The target is the UPF0346 protein CD29_09455 from Bacillales, or possibly one domain of it.

Target sequence: MRKSFYHFVLTYRGGDWSDQKSRFAESAFDDHGFPKTSTSFEEISSYIETKADDMLSTSAFDELWDIYRLKYEN

Starting nanobody, numbered sequentially rather than by an antibody scheme: QVQLVESGGGLVQAGGSLRLSCAASGSISNMDTVGWYRQAPGKQREVVATSNDDGYINYADSVKGRFTISRDNDKNTVDLQMNNLKPEDTADYYCRAVEIDDDGDYIEYWGQGTQVTVSS

Folding the sequences together gives this model.
Amino acid sequence: MRKSFYHFVLTYRGGDWSDQKSRFAESAFDDHGFPKTSTSFEEISSYIETKADDMLSTSAFDELWDIYRLKYEN
Amino acid sequence: QVQLVESGGGLVQAGGSLRLSCAASGSISNMDTVGWYRQAPGKQREVVATSNDDGYINYADSVKGRFTISRDNDKNTVDLQMNNLKPEDTADYYCRAVEIDDDGDYIEYWGQGTQVTVSS
Repeated sequence: MRKSFYHFVLTYRGGDWSDQKSRFAESAFDDHGFPKTSTSFEEISSYIETKADDMLSTSAFDELWDIYRLKYEN
Repeated sequence: QVQLVESGGGLVQAGGSLRLSCAASGSISNMDTVGWYRQAPGKQREVVATSNDDGYINYADSVKGRFTISRDNDKNTVDLQMNNLKPEDTADYYCRAVEIDDDGDYIEYWGQGTQVTVSS
């Protein structure tokens, strides 16, 4: 079964604060409203745009989504 | 039920090398993320190196090119090879493992630590 994007993102928690993917992961974990079961780019990207949280940056999201997509493309 | 046990710490002269090892015992389903952290006296714990299940490895800037994290899923071990050690690397080193279950519950395990002292 394909893991949700949230589950994938949680594996980036605990990294160095200079790493934007780690900062994104920490913010997603602290965000009770983050879509935890979604695998949809459109749903998650829309949520992040609406949330407007500096730590849930579009740049970090794009990096994480590219890795997630390549992992689960098959 | 899971215990992490670090080993390999000790006293070493600047420029030397040490290899830390962390063995996981008990029943752990997945090690979704593993890592090494360190804490010097009077300072906050800081990340040294992490490795997730996608093969993404993150190093603190201060250790890049000198330290290498590796994992062996058959032995349930996580190692940290530390080369060209400096006095500022002196700290207690802690192993961390993370299990994320199907419900997304985040379960953290920590070792008791191993001391590394680098003399000038």

Every structure and binding outcome described here was computed, and none was measured.

The predicted binding outcome for I100T, compared with the starting design, was a loss. In the binder's CDR3, Ile100 had packed against the target's His7, Leu10 and Thr11 while its backbone hydrogen-bonded to His7. The variant could not be placed reliably on the target, so its contacts are unknown. Threonine is smaller and more polar than isoleucine, and probably covered this helical patch less well.

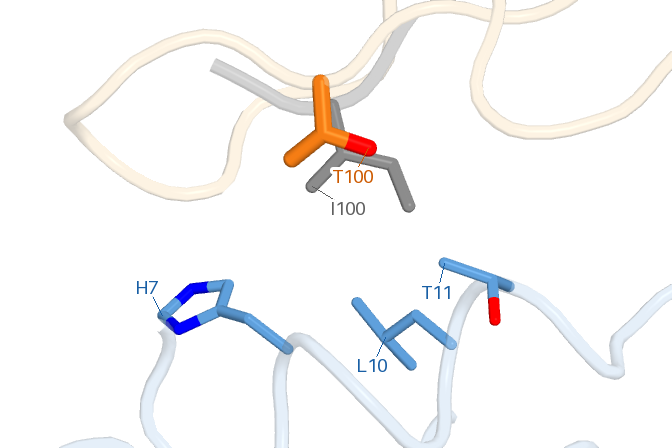
I100T beside the target's His7, Leu10 and Thr11, with the old side chain in gray, the new one in orange and target residues in blue. Here and below, any dashes link polar atoms that lie close in one sampled model; only those that persist from model to model count as bonds in the text.

Carrying Y56K+G104T, the binder was predicted to interact far more weakly than the starting design. Tyr56 in CDR2 had rested against the target's Tyr12 and Lys21 and hydrogen-bonded to Asp19 and Lys21, whereas Gly104 in CDR3 only grazed Leu10. No dependable model of the complex emerged. Losing the aromatic ring is a plausible cause, though threonine at 104 may also have contributed.

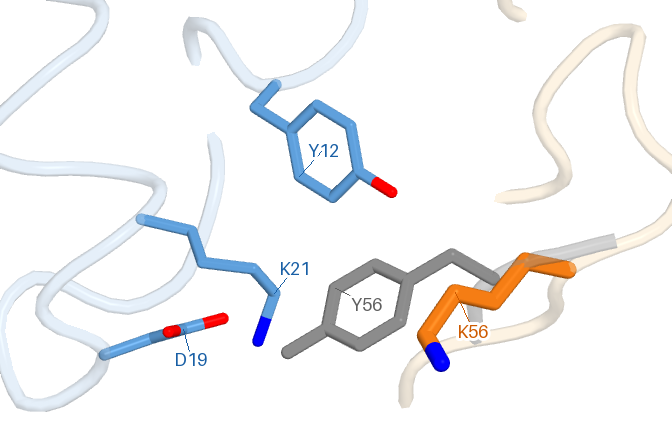
Y56K with the target's Tyr12, Asp19 and Lys21.

In the T33K+N58G variant, the modelled interaction was greatly weakened. Thr33 in CDR1 had hydrogen-bonded to the backbone of the target's Thr11, and Asn58 in CDR2 to its Asp19. Lysine is much longer than threonine, and glycine has no side chain to bond with, so either substitution could have broken a polar link. The variant's placement was too uncertain to check.

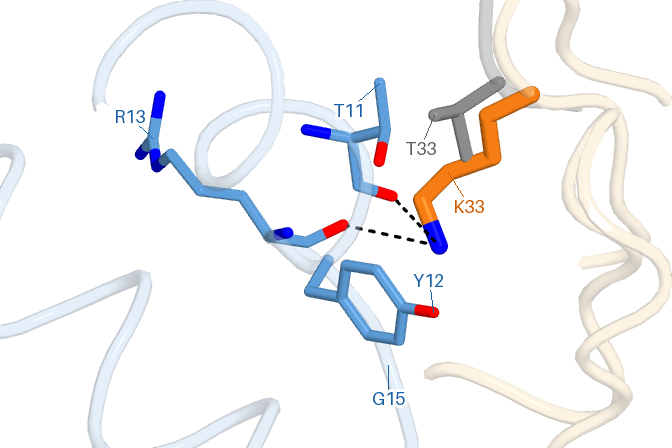
T33K with the target's Thr11, Tyr12, Arg13 and Gly15.

Following N52V+D54Q, both in CDR2, the complex showed impaired predicted binding. Asn52 had hydrogen-bonded to the target's Thr11; valine packed against Thr11 and Tyr12 but had no polar group to offer. Asp54 had lain against the target's Phe8 and formed a salt bridge with Lys71, while glutamine merely brushed Lys71. The binder's Ile100 and Tyr106 also lost some packing. Both substitutions removed polar interactions, and their effects could not be separated.

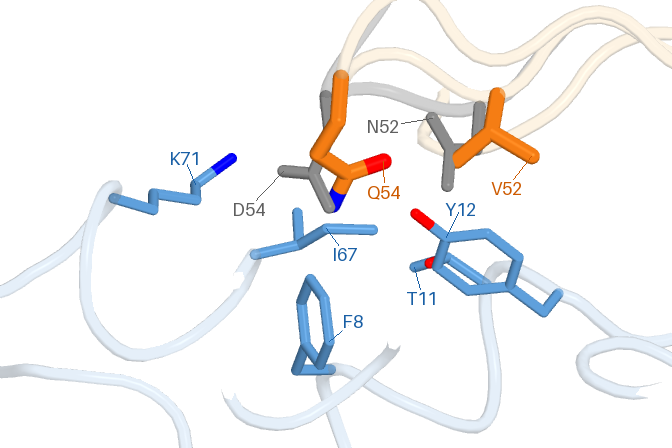
N52V+D54Q with the target's Phe8, Thr11, Tyr12, Ile67 and Lys71.

For D101S+Y106K in CDR3, the computed outcome was a large loss against the starting design. Asp101 had bonded to the target's His7 through its backbone, which serine could in principle also do. Tyr106 had spread over the target's Leu10, Arg13 and Phe29. No trustworthy arrangement was found, but lysine seems the likelier cause, since it would replace a broad ring with a positive charge near Arg13.

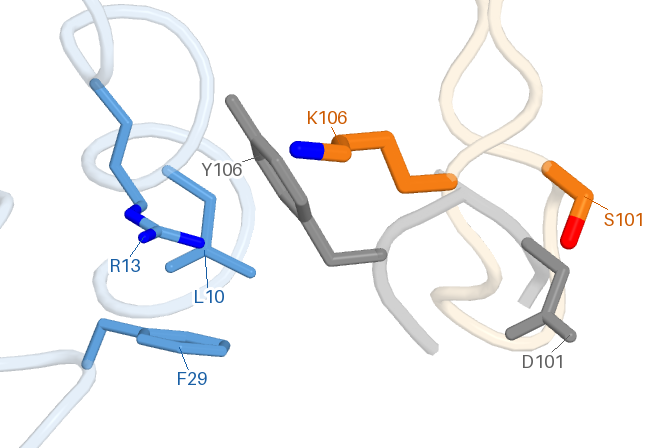
D101S+Y106K with the target's Leu10, Arg13 and Phe29.

With T33Q+Y56T, the binder formed a much weaker predicted interaction than the starting design, and its position on the target was unresolved. Glutamine may have been too long to reproduce Thr33's bond to the backbone of the target's Thr11. Threonine at 56 was probably too short to span the target's Tyr12, Asp19 and Lys21 as tyrosine had.

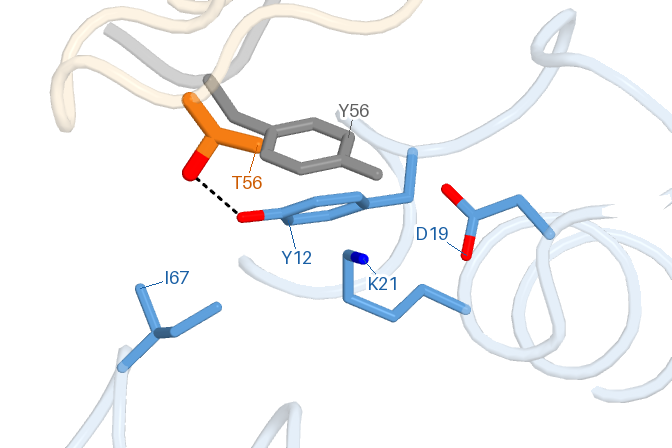
Y56T with the target's Tyr12, Asp19, Lys21 and Ile67.

In the I100E+D101E variant, the computed interaction was severely weakened. Both original residues had bonded through their backbones to the target's His7, and Ile100 had also covered Leu10 and Thr11. The new contacts could not be established. Glutamate at 100 would put a charge against a partly nonpolar surface, which is usually costly, although the longer side chain at 101 may have mattered too.

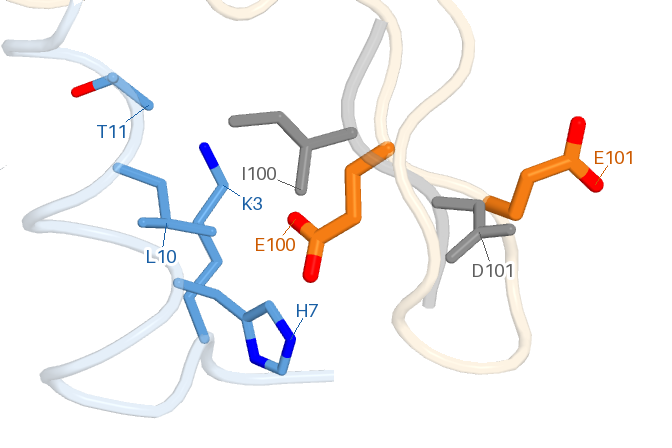
I100E+D101E with the target's Lys3, His7, Leu10 and Thr11.

Following R96P, predicted binding fell below that of the starting design. Arg96, at the base of CDR3, had only skimmed the target's Arg13 and Gly14, and proline made no consistent contact. Elsewhere, the binder's Thr33 and framework Tyr37 lost their bonds to the target's backbone, and framework Val47 left Gly15, despite new contacts from Asp32, Asn52 and Asn58. Proline restricts the backbone and lacks an amide hydrogen, so it may have shifted how the binder sat.

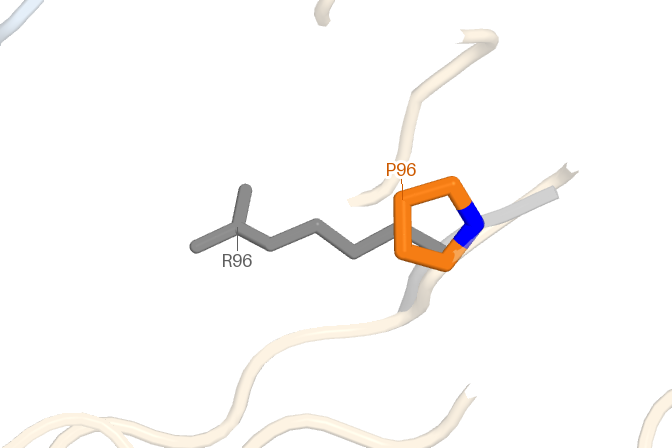
R96P, with the old binder laid onto the new pose and no target residue close enough to draw.

The predicted outcome for T33N+D101T was a gain over the starting design. Asn33 kept threonine's bond to the backbone of the target's Thr11 and added one to the backbone of Arg13, plausibly because an amide can both donate and accept hydrogen bonds through separate atoms. Thr101 retained the backbone bond to the target's His7. The binder's Asn58 gained contacts with Gly15 and Ser22, while its Asp32 lost a salt bridge to Lys3. Neither substitution was tested alone, and both were carried forward in the best design so far.

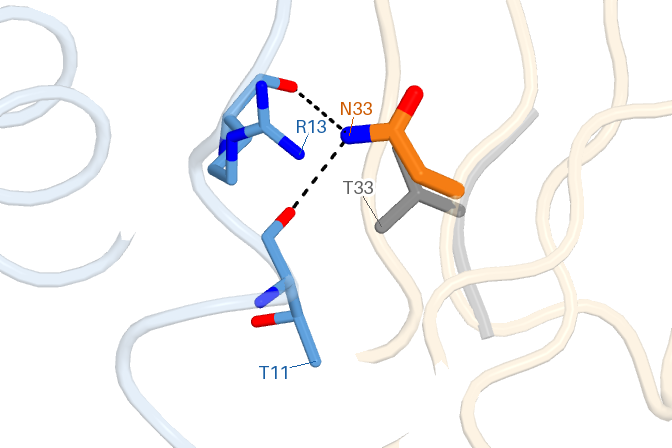
T33N with the target's Thr11 and Arg13.

Carrying N52K+Y56T, the binder had a weaker modelled interaction than the best design so far. Lys52 packed against the target's Thr11 and Tyr12 but lacked asparagine's hydrogen bond to Thr11. Tyr56 had been in contact with the target's Tyr12, Asp19 and Lys21; threonine gave these up and bonded to Lys71 instead. The binder's Asn58 also lost Gly15 and Asp19, suggesting that CDR2 had moved away from that target loop.

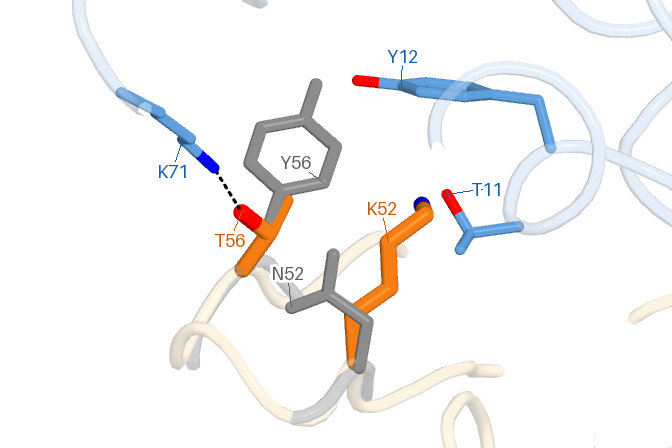
N52K+Y56T with the target's Thr11, Tyr12 and Lys71, the old binder laid onto the new pose.

In the N33G+R96Y variant, the predicted interaction was far weaker than in the best design so far. Asn33 had bonded to the target's backbone at Thr11 and Arg13, and Arg96 had by now acquired its own bond to the Arg13 backbone. Neither replacement held a lasting contact. The binder's Tyr37 and Val47 also let go of the target's Gly14, Gly15 and Asp16. New bonds from its Asn52 and Tyr56 apparently could not compensate for releasing this loop.

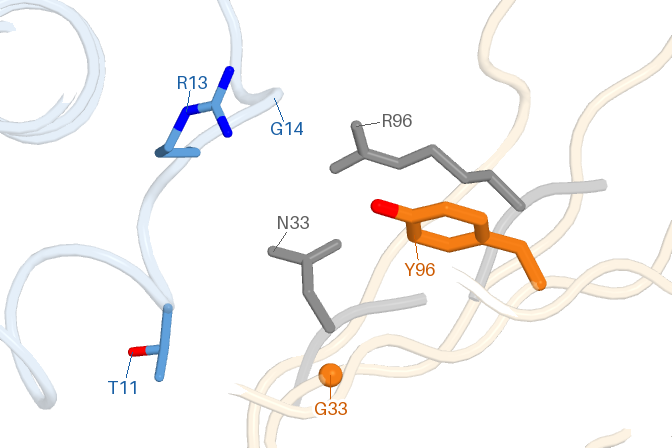
N33G+R96Y with the target's Thr11, Arg13 and Gly14.

Following R96K+I100V, the complex showed poorer computed binding than the best design so far, although both substitutions were conservative. Lysine kept the positive charge but lost arginine's bond to the backbone of the target's Arg13, only grazing Gly14. Valine, one carbon smaller than isoleucine, still touched the target's Leu10 but lost His7 and Thr11. The binder's Asn52 also lost its bond to Thr11. Shape and reach seemed to matter beyond general chemical class.

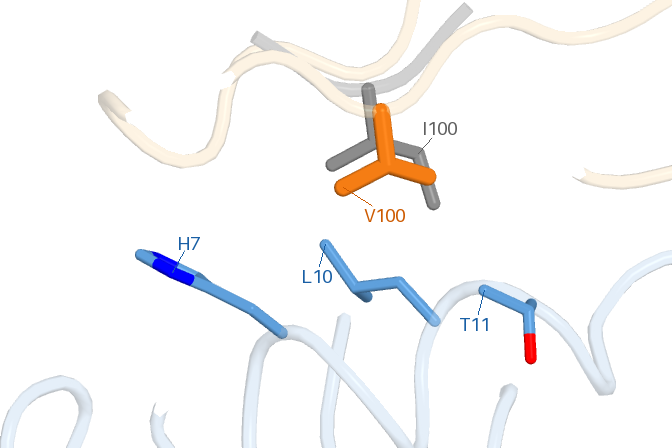
I100V with the target's His7, Leu10 and Thr11.

For T50S+I100L, the modelled outcome was a loss relative to the best design so far. Position 50 in CDR2 stayed in only light contact with the target around Gly14 and Gly15. Leu100 packed against the target's Leu10 alone and lost the backbone bond to His7. The binder's Asp32 regained its salt bridge to Lys3, but its Asn58 lost bonds to Asp19 and Ser22. Leucine matches isoleucine in size, so its different branching may have mattered, though T50S could share responsibility.

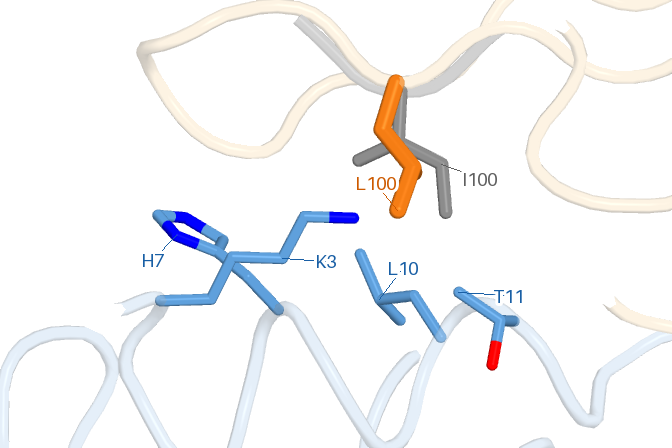
I100L with the target's Lys3, His7, Leu10 and Thr11.

With D54N+G104N, the binder formed a stronger predicted interaction than the best design so far. Asp54 had hydrogen-bonded to the target's Tyr12 and formed a salt bridge with Lys71. Asn54 instead packed against Phe8 and hydrogen-bonded to Thr11 and Lys71, so a negative charge here appeared dispensable. Where Gly104 had scarcely reached the target's Leu10, Asn104 lay against Tyr6 and His7 and bonded to the backbone of Lys36, extending the interface. The binder's Asn58 lost its contacts with Gly15, Asp19 and Ser22. Either substitution could have driven the gain, and both were kept.

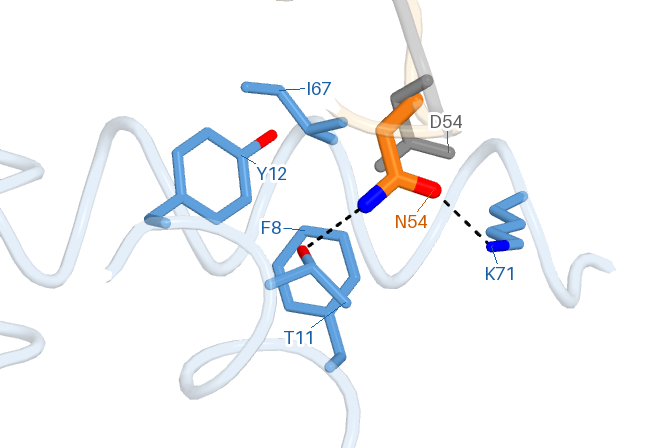
D54N with the target's Phe8, Thr11, Tyr12, Ile67 and Lys71.

In the Y56W variant, the modelled interaction was strengthened over the best design so far. Tryptophan preserved tyrosine's packing against the target's Tyr12 and Asp19 and its hydrogen bond to Asp19, while trading Lys21 for Gly15 and Ser22. The binder's Asn58 recovered its hold on Asp19, and its Tyr106 again reached Phe29. The larger ring probably covered more of this surface while still supplying a hydrogen-bond donor. This lone substitution accounted for the gain and was carried forward.

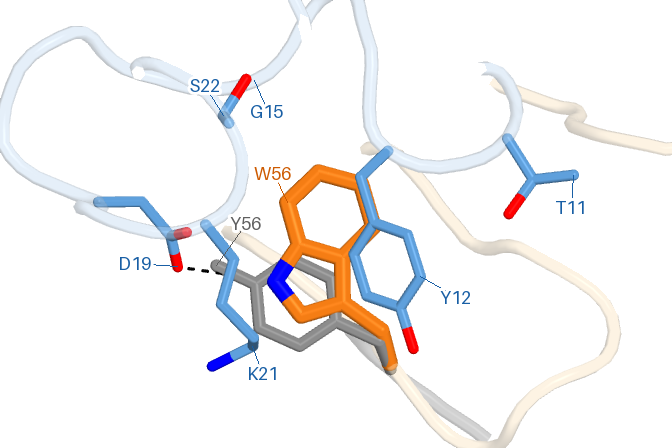
Y56W with the target's Thr11, Tyr12, Gly15, Asp19, Lys21 and Ser22.

Following N58R, predicted binding dropped far below that of the best design so far. Asn58 had packed against the target's Asp19 and hydrogen-bonded both to it and to the backbone of Asp16. Arginine might seem a natural partner for these acidic residues, yet the variant had no credible placement on the target. It was perhaps too bulky for a site that a short amide had fitted.

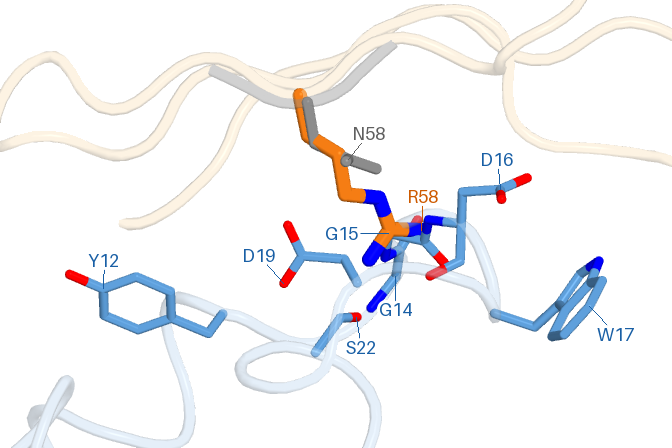
N58R laid onto the earlier design's pose, with the target's Tyr12, Gly14, Gly15, Asp16, Trp17, Asp19 and Ser22.

The computed outcome for R96N was a loss against the best design so far. Arginine's bond to the backbone of the target's Arg13 disappeared, and asparagine found no stable partner, probably being too short. The binder's Asn33 picked up a bond to that same backbone and its Asn58 packed against Gly15, but these did not make up the difference.

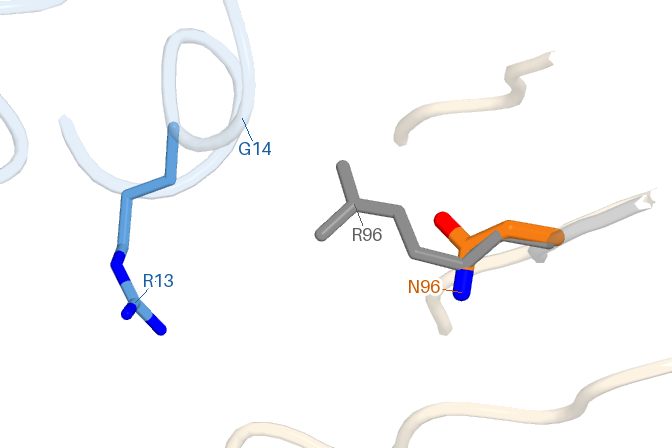
R96N with the target's Arg13 and Gly14.

Carrying N52L+T101E, the binder had a far weaker predicted interaction than the best design so far. Leu52 still packed against the target's Thr11 and Tyr12 but could not make asparagine's bonds to the side chain and backbone of Thr11. The binder's nearby Asn54 lost Phe8, Thr11 and Lys71, bonding to Tyr12 instead. Glu101 kept the backbone bond to the target's His7. The contacts pointed toward position 52, although a cost from glutamate could not be excluded.

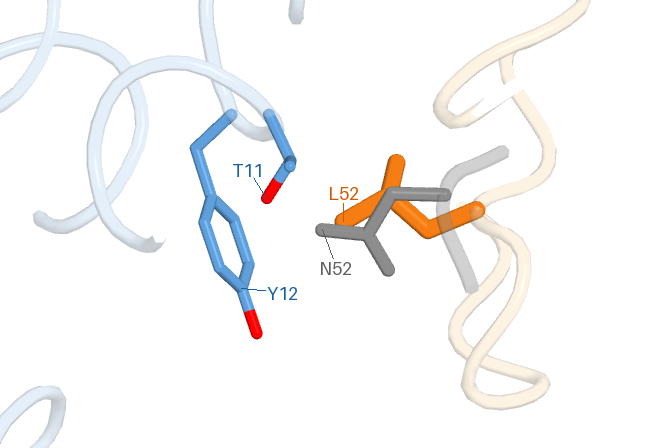
N52L with the target's Thr11 and Tyr12.

The best design overall carried T33N+D54N+Y56W+D101T+G104N. It was predicted to bind far better than the starting nanobody, with a confidently modelled interface.

Final sequence: QVQLVESGGGLVQAGGSLRLSCAASGSISNMDNVGWYRQAPGKQREVVATSNDNGWINYADSVKGRFTISRDNDKNTVDLQMNNLKPEDTADYYCRAVEITDDNDYIEYWGQGTQVTVSS

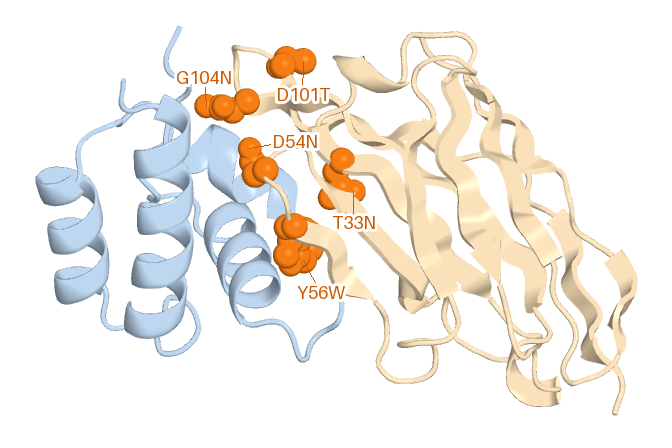
The whole final complex, with the target in pale blue, the binder in pale orange and side chains that differ from the start as orange spheres.

For this target, the predictions favored short polar side chains around Thr11 and the following loop, flanked by well-fitted hydrophobic ones. On the binder, that meant asparagine at 33 and 52 to bond with the target's Thr11, at 54 to reach Thr11 and Lys71, and at 58 to engage Asp16 and Asp19. Arg96 reached the backbone of the target's Arg13, while framework Tyr37 and Val47 held Gly14 through Asp16. For packing, the models preferred the binder's Trp56 beside the target's Tyr12, Ile100 over His7, Leu10 and Thr11, and Tyr106 over Leu10, Arg13 and Phe29. The binder's Asn104 extended the interface to Tyr6 and Lys36, and position 101 bonded to His7 through its backbone, with threonine in the best design.

The predictions argued against long side chains or glycine at binder positions 33 and 58, losing the amide at 52 or the rings at 56 and 106, and replacing Arg96 or Ile100, even with close relatives. The evidence was most direct for Y56W, N58R, R96P, R96N and I100T, each made alone; the other preferences were inferred from paired substitutions or from contacts.